Interviewer: This site on a flavin reductase-like domain-containing protein from Alphaproteobacteria mixes an arginine-bearing helix, aromatic side chains and exposed backbone. How does a nanobody meet charge, nonpolar surface and hydrogen-bonding groups all at once?

The target sequence is: MSADFSALVDPDLSNAFRQAMRSVASAVYLITARGPEGDVGMTATAACSLSFAPMSVLISVNTSASMPRTLEATGRFVLNVLSQEDEAVASAFGSAAGRDSRFVDGDWYDLDGMPARRSSSSSISCEGGGMMEFGTHRIYAGAVRHVDNRAGLTELLYCNGAFRTLGN

The starting nanobody is: QVQLQESGGGLVQAGGSLRLSCAASGSILSLYDVDWDRQAPGKQRELVATITSGGRIKYADSVKGRFTISRDNAKNTVYLQMNSLKPEDTAVYYCNAHEFPRFGGGPEYWGQGTQVTVSS

Co-folded model of the target and the binder:
Amino acid sequence: MSADFSALVDPDLSNAFRQAMRSVASAVYLITARGPEGDVGMTATAACSLSFAPMSVLISVNTSASMPRTLEATGRFVLNVLSQEDEAVASAFGSAAGRDSRFVDGDWYDLDGMPARRSSSSSISCEGGGMMEFGTHRIYAGAVRHVDNRAGLTELLYCNGAFRTLGN
Amino acid sequence: QVQLQESGGGLVQAGGSLRLSCAASGSILSLYDVDWDRQAPGKQRELVATITSGGRIKYADSVKGRFTISRDNAKNTVYLQMNSLKPEDTAVYYCNAHEFPRFGGGPEYWGQGTQVTVSS
């Protein structure tokens, strides 16, 4: 696909799309990796299961973020399914406001040579299974290599500008 | 496609007040988290205040009780009211608009900055 999608932006359509996506209740993830220049992470809702054959996930990453450089260098990442305990870390990796507070508390551990969030409900170690570019983004398939699950946690959601959890 | 324009900076004596404005075009600013950051010469840029699209507000400890962030949706503008200004508040102040990362670490939009100088 070689069309210039940026030339088609209508402000009213753009605002309507943002409003629609704002209302979607989404699980909050933290994507983490270890590259040549250190650990990186980004908060994301653009992630989901892909398939069971192979066991895989899908993530979508803006090429302006630092994550694609590490993924191209190593081909590996951890998908952390954040919990109700992780609102602060979700904020720290999701905005400029939190950049200096990343990776500084004690709730990190090493999963397959990468940082993983101990308070997340799951941490899923992935190896790259393919990449596609579309517009400003790269979409990565990640084949699952290891999964840590943790009981007793409620998954973190984001909807309408606010963090939420399911009631039960 | 958000374009941000800061205004309201200037020279003020210590103890004085200024009100900064961050006006937006090209999109509805209330759909974004909006930060005010500042950068003094030779210093790292630091967060001053945040108002999330959900209405949650946070301040840096150095400005709590002196600064107030607010949003006027009718004017598509975010304000920073700065009271009891100190010489250490001297910096270029930037507004920043960003979405929660629904779009894979989506872009941050920055204004050009407005200078605040607090004389003793």

Designer: It starts with CDR1 against the helix carrying target Arg18 and Arg22, CDR2 by target Gly161, and CDR3 reaching target Thr43, Tyr158 and His137. Numbering is sequential along each chain, not an antibody scheme. Every structure and binding verdict here comes from computation, not experiment. Each variant is built on the running best and compared with it.

Interviewer: What happens with p.Asp33Gly in CDR1 and p.Ser53Tyr in CDR2?

Designer: Predicted affinity falls, so neither is kept. Binder Ser53 originally hydrogen-bonds to target Arg22, while binder Asp33 grazes target Tyr158. The variant cannot be placed reliably, so its contacts offer no explanation.

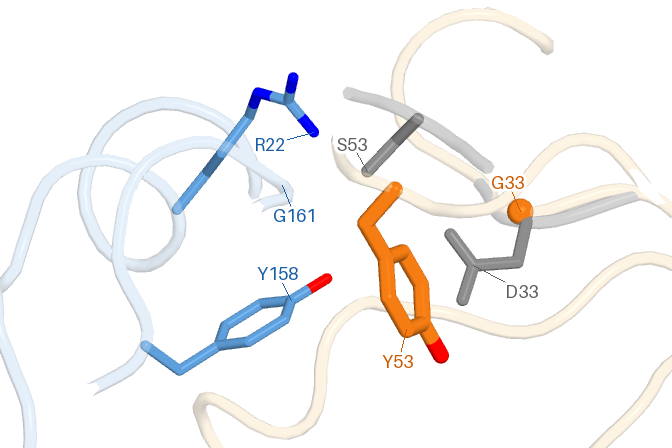
Edits p.Ser53Tyr and p.Asp33Gly are overlaid on the earlier pose, with old side chains gray, new ones orange, and target Arg22, Tyr158 and Gly161 blue. Only one of the repeated predictions is pictured each time, with dashes for its possible hydrogen bonds; the description keeps to bonds found in a majority of the models.

Interviewer: And p.Gly54Ala in CDR2?

Designer: Predicted affinity holds about level, and glycine stays. A backbone hydrogen bond with target Gly161 gives way to packing against the same residue, perhaps an even trade.

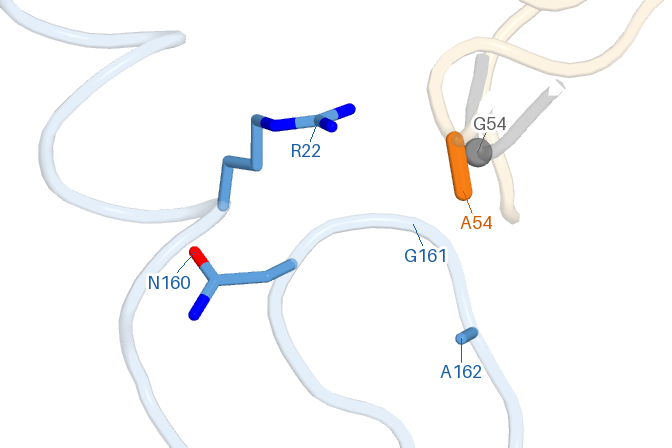
Edit p.Gly54Ala is shown with target Arg22, Asn160, Gly161 and Ala162.

Interviewer: What if p.Gly54Ala comes with p.Phe100Val in CDR3?

Designer: There is little change in predicted affinity, and neither is adopted. Binder Phe100 lies against target Val28, Thr43, Thr45, Tyr158 and Phe163, whereas valine rests on target Gly94. The alanine makes only glancing contact. Binder Pro101 picks up target Tyr158, which may offset losing the ring.

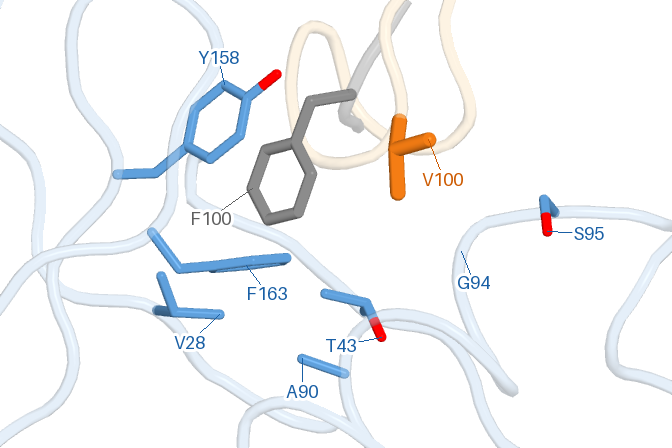
Edit p.Phe100Val appears among target Val28, Thr43, Gly94, Tyr158 and Phe163.

Interviewer: How does p.Arg102Ile in CDR3 fare?

Designer: Predicted affinity is about the same, so the start remains the running best. Binder Arg102 hydrogen-bonds to target Ser26 and the backbone of target Met21, Arg22, Val24 and Tyr158. Isoleucine simply lies against target Arg22 and Tyr158. Burying a charge is costly, so nonpolar contact may be worth as much as that network.

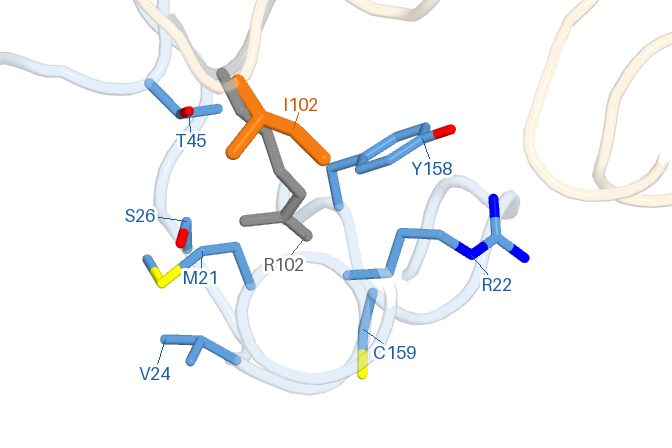
Edit p.Arg102Ile is shown with target Met21, Arg22, Val24, Ser26 and Tyr158.

Interviewer: What about p.Leu31Phe in CDR1 with p.Pro107Glu in CDR3?

Designer: Predicted affinity rises sharply, making this the running best. Leucine contacts target Arg18 and Gln19, and the broader phenylalanine also covers target Asn15 and Arg22. Binder residue 107 only brushes target Asn62, before and after. Wider coverage of the helix may help, as may an acid near an arginine-rich surface, but this variant cannot separate them.

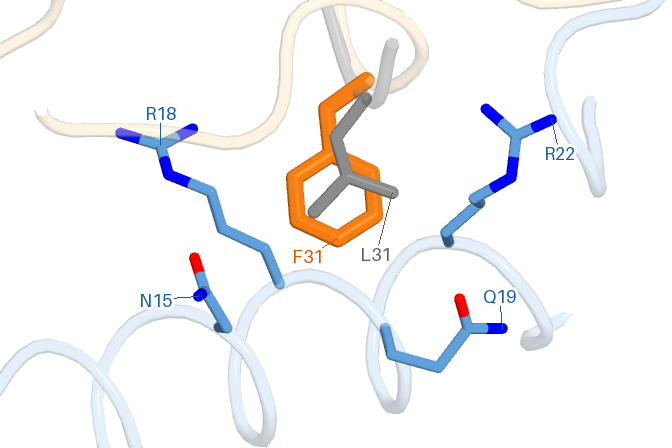
Edit p.Leu31Phe appears beside target Asn15, Arg18, Gln19 and Arg22.

Interviewer: What does p.Phe103Ile do in CDR3?

Designer: Predicted affinity falls, and phenylalanine stays. Isoleucine keeps the backbone hydrogen bond to target His137 and leans on that residue, but loses the ring's contact with target Phe17 and Met21. That nonpolar patch probably needs the longer reach.

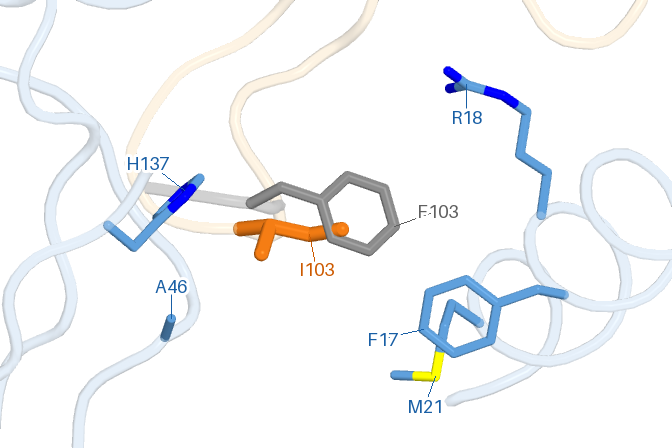
Edit p.Phe103Ile is shown with target Phe17, Met21 and His137.

Interviewer: And p.Arg56Lys in CDR2 together with p.Arg102Trp?

Designer: The pair is dropped because predicted affinity falls. Lysine preserves the salt bridge to target Glu87. Tryptophan contacts target Met21, Arg22 and Tyr158 without arginine's hydrogen bonds, and binder Ser30 and Ser53 lose their backbone bonds to target Arg22. The bulky ring may disturb its neighbours, though its effect is not isolated.

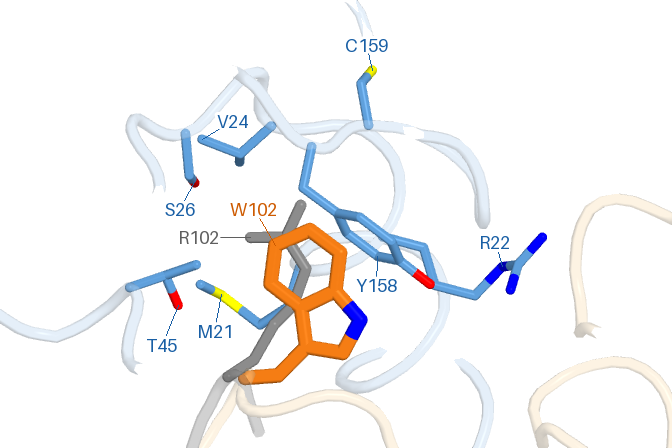
Edit p.Arg102Trp appears among target Met21, Arg22 and Tyr158.

Interviewer: What comes of p.Tyr32Trp in CDR1 with p.Gly104Leu in CDR3?

Designer: Predicted affinity falls steeply, and both are discarded. Tryptophan sits more closely against target Arg18, but leucine loses glycine's backbone hydrogen bond with target Asn62 and only skims target Thr45. The whole binder shifts. The loop may need glycine's small size or flexibility, although either edit could contribute.

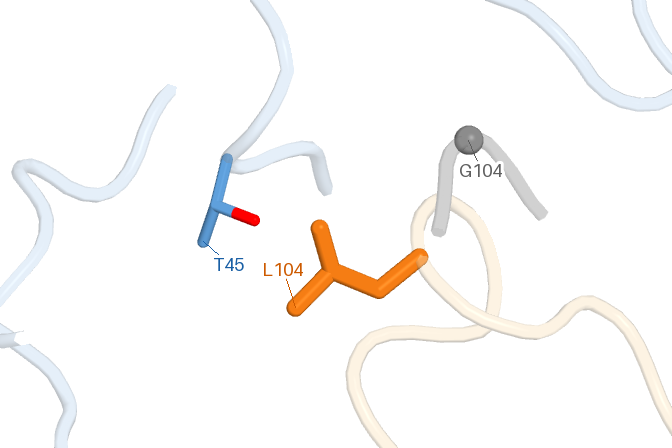
Edit p.Gly104Leu is shown near target Thr45, with the old binder overlaid on the new pose.

Interviewer: How about p.Arg102Gln alone?

Designer: Here predicted affinity falls, so arginine remains. Glutamine bonds to the backbone of target Met21 and touches target Tyr158, but loses the rest of the network. It plausibly pays for burying a polar group without matching arginine's bonding or isoleucine's nonpolar surface.

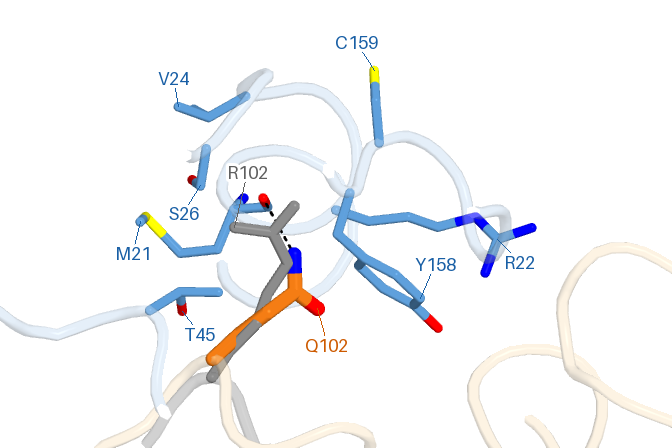
Edit p.Arg102Gln appears with target Met21, Val24, Ser26 and Tyr158.

Interviewer: What follows from p.Pro101Ile in CDR3?

Designer: Predicted affinity rises, giving a new running best. Isoleucine keeps proline's contacts with target Thr43 and Gly94, adds target Tyr158 and Phe163, and forms a backbone hydrogen bond with target Thr45. Its branched hydrocarbon likely suits those rings, and unlike proline it has a backbone NH to offer. Binder Phe100 now lies along target Gly94, Ser95 and Ala96.

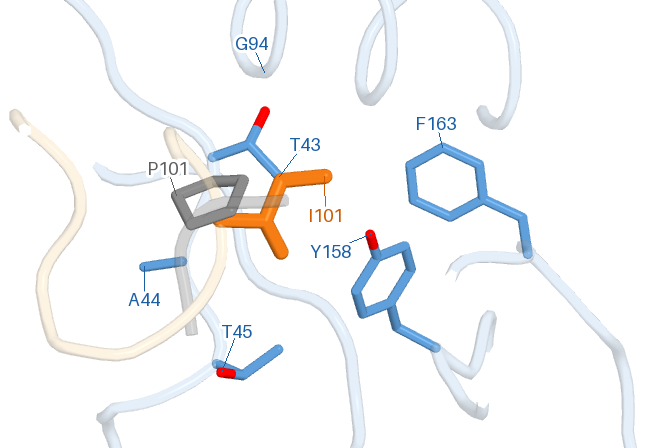
Edit p.Pro101Ile is shown with target Thr43, Thr45, Gly94, Tyr158 and Phe163.

Interviewer: And p.Tyr32Asn in CDR1 with p.Gly105His in CDR3?

Designer: A large fall in predicted affinity rules the pair out. Binder Tyr32 both lies against and hydrogen-bonds to target Arg18, which the shorter asparagine hardly reaches. Histidine adds contacts with target Met42, Thr43 and Gly94, but binder Gly106 loses its bond to target Ser64, and binder Arg56 its salt bridge. The losses apparently outweigh the additions.

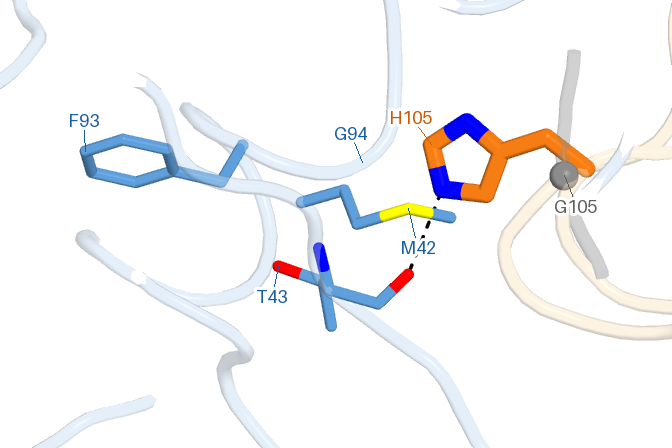
Edit p.Gly105His appears beside target Met42, Thr43, Phe93 and Gly94.

Interviewer: What about p.Phe31Ile in CDR1 with p.Tyr109Trp in CDR3?

Designer: Predicted affinity falls a long way, and neither is kept. Isoleucine retains target Arg18 and Arg22 but lets go of target Asn15 and Gln19. Tryptophan just grazes target Arg18, where tyrosine has no lasting contact. Reduced coverage of the helix is a plausible cause, but unproven.

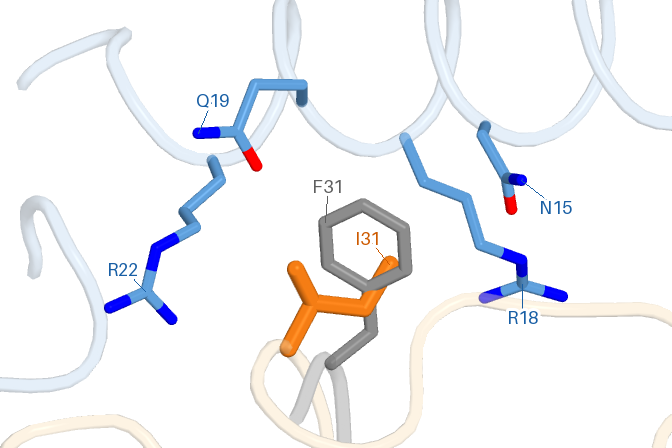
Edit p.Phe31Ile is shown with target Asn15, Arg18, Gln19 and Arg22.

Interviewer: How does p.Phe100Glu turn out?

Designer: Predicted affinity falls, so the ring stays. Glutamate trades packing along target Gly94 to Ala96 for a hydrogen bond to target Tyr158. The binder shifts, losing backbone bonds to target Thr45 and His137. Since valine is tolerated in an earlier background, charge may be more of a problem than size.

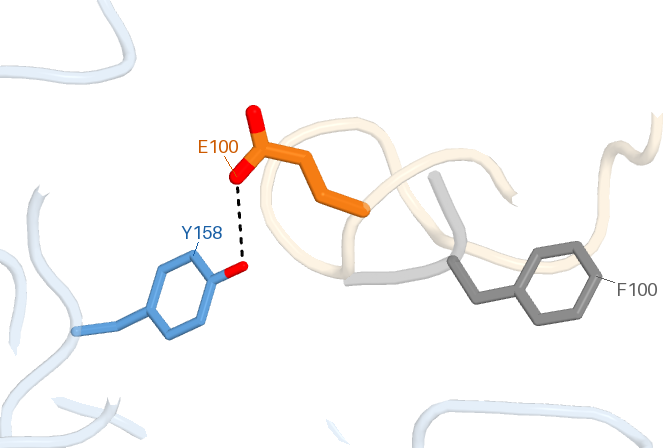
Edit p.Phe100Glu appears by target Tyr158, with the old binder overlaid on the new pose.

Interviewer: What happens with p.Ile101Pro and p.Arg102Phe?

Designer: Predicted affinity falls heavily, leaving the running best unchanged. Proline gives up target Tyr158, Phe163 and the backbone bond with target Thr45. Phenylalanine touches target Met21, Arg22 and Tyr158 but cannot supply arginine's hydrogen bonds. Undoing a favourable edit probably explains part of the fall, while the ring's share is unclear.

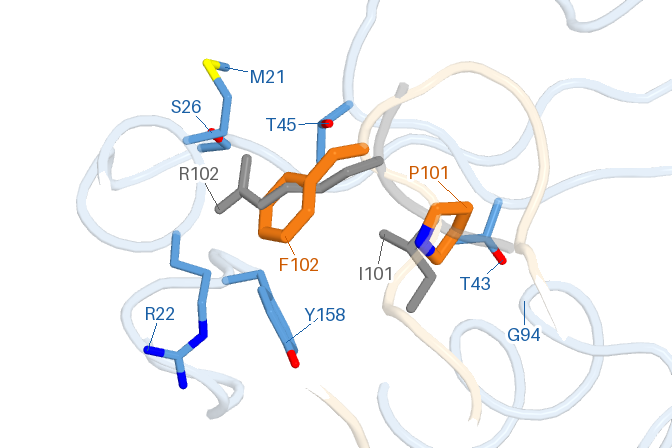
Edits p.Ile101Pro and p.Arg102Phe are shown with target Met21, Arg22, Thr43, Gly94 and Tyr158.

Interviewer: And p.Asp33Asn with p.Glu107Pro?

Designer: Predicted affinity falls sharply, and the pair is set aside. In the running best, binder Glu107 now forms a salt bridge with target Arg18. Proline loses it, and the bond from binder Gly106 to target Ser64 also goes. Binder residue 33 loses only a faint touch on target Gly94, which points tentatively to the glutamate mattering more.

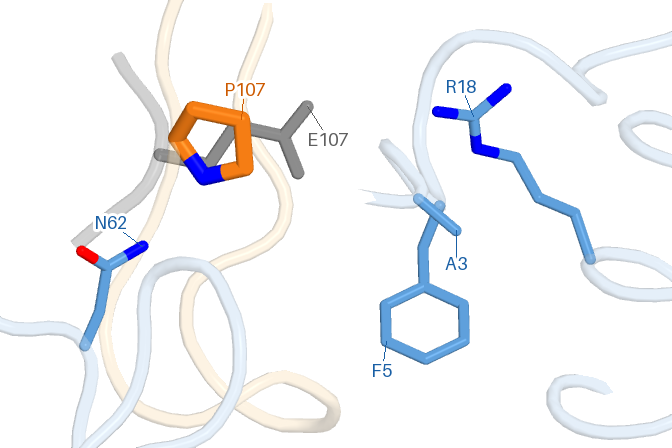
Edit p.Glu107Pro appears with target Ala3, Phe5, Arg18 and Asn62.

Interviewer: And p.Asp33Asn with p.Arg102Leu?

Designer: Predicted affinity rises, and both edits enter the running best. Asparagine, like aspartate, merely brushes target Gly94. Leucine replaces arginine's hydrogen bonds with packing against target Arg22 and Tyr158, while binder Ile101 loses its backbone bond with target Thr45. A compact nonpolar side chain may be cheaper to bury here, but neither edit is tested alone.

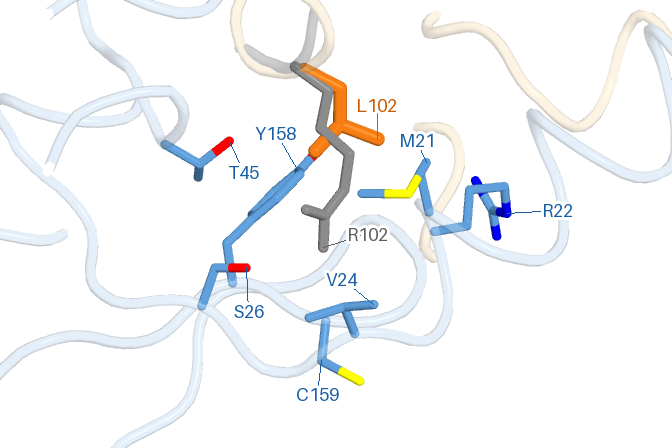
Edit p.Arg102Leu is shown with target Met21, Arg22, Ser26 and Tyr158.

Interviewer: What about p.Lys58Asp in CDR2 with p.Leu102Ile?

Designer: Predicted affinity scarcely moves, so neither is carried forward. Binder residue 58 makes no persistent contact with either charge. Isoleucine keeps target Tyr158 but loses target Arg22, while binder Ile101 regains its bond with target Thr45, possibly in compensation.

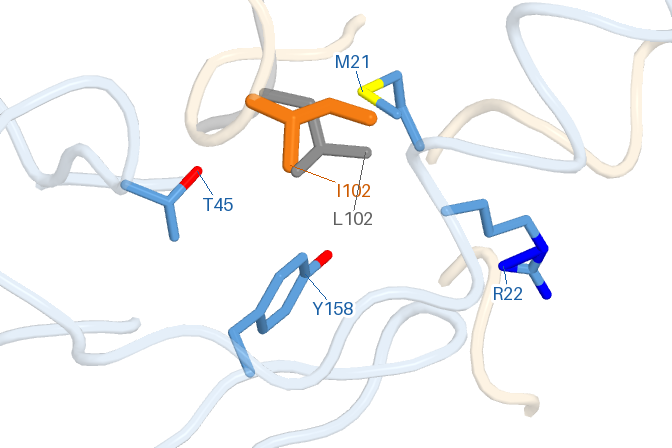
Edit p.Leu102Ile appears among target Met21, Arg22, Thr45 and Tyr158.

Interviewer: Which design is best overall?

Designer: The one carrying p.Leu31Phe, p.Asp33Asn, p.Pro101Ile, p.Arg102Leu and p.Pro107Glu. Its predicted affinity is far above the start's, and its interface is modelled with confidence.

Its sequence is: QVQLQESGGGLVQAGGSLRLSCAASGSILSFYNVDWDRQAPGKQRELVATITSGGRIKYADSVKGRFTISRDNAKNTVYLQMNSLKPEDTAVYYCNAHEFILFGGGEEYWGQGTQVTVSS

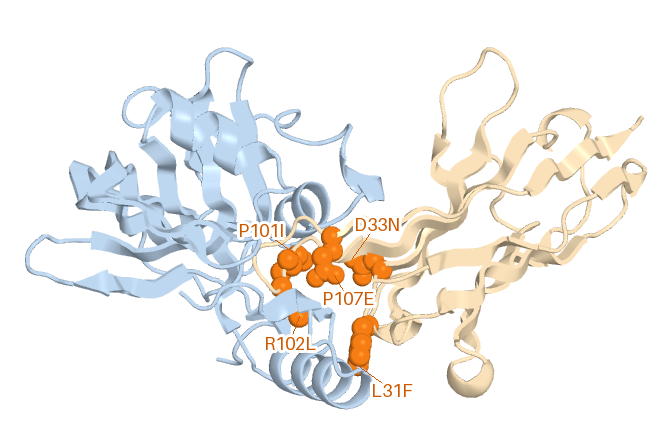
The whole final complex shows the target in pale blue and the binder in pale orange, with side chains that differ from the start as orange spheres.

Interviewer: So what does this target want from a binder?

Designer: The predictions favour a nonpolar CDR3 core. Binder Ile101 meets target Tyr158 and Phe163, and binder Phe103 covers target Phe17 and Met21, each supported by a single-edit variant. Binder position 100 appears to suit a nonpolar side chain, and position 102 suits leucine or isoleucine, with a well-bonded arginine also workable.

Around that core, they favour binder Phe31 and Tyr32 against the target helix, binder Glu107 opposite target Arg18, and binder Gly104 bonding to the backbone of target Asn62. These preferences rest on paired edits and are less certain.

They disfavour glutamate at binder position 100, proline at 101, glutamine at 102 and isoleucine at 103. More tentatively, they argue against aromatic rings at binder position 102, bulk at 104, and replacing the CDR1 rings with smaller side chains.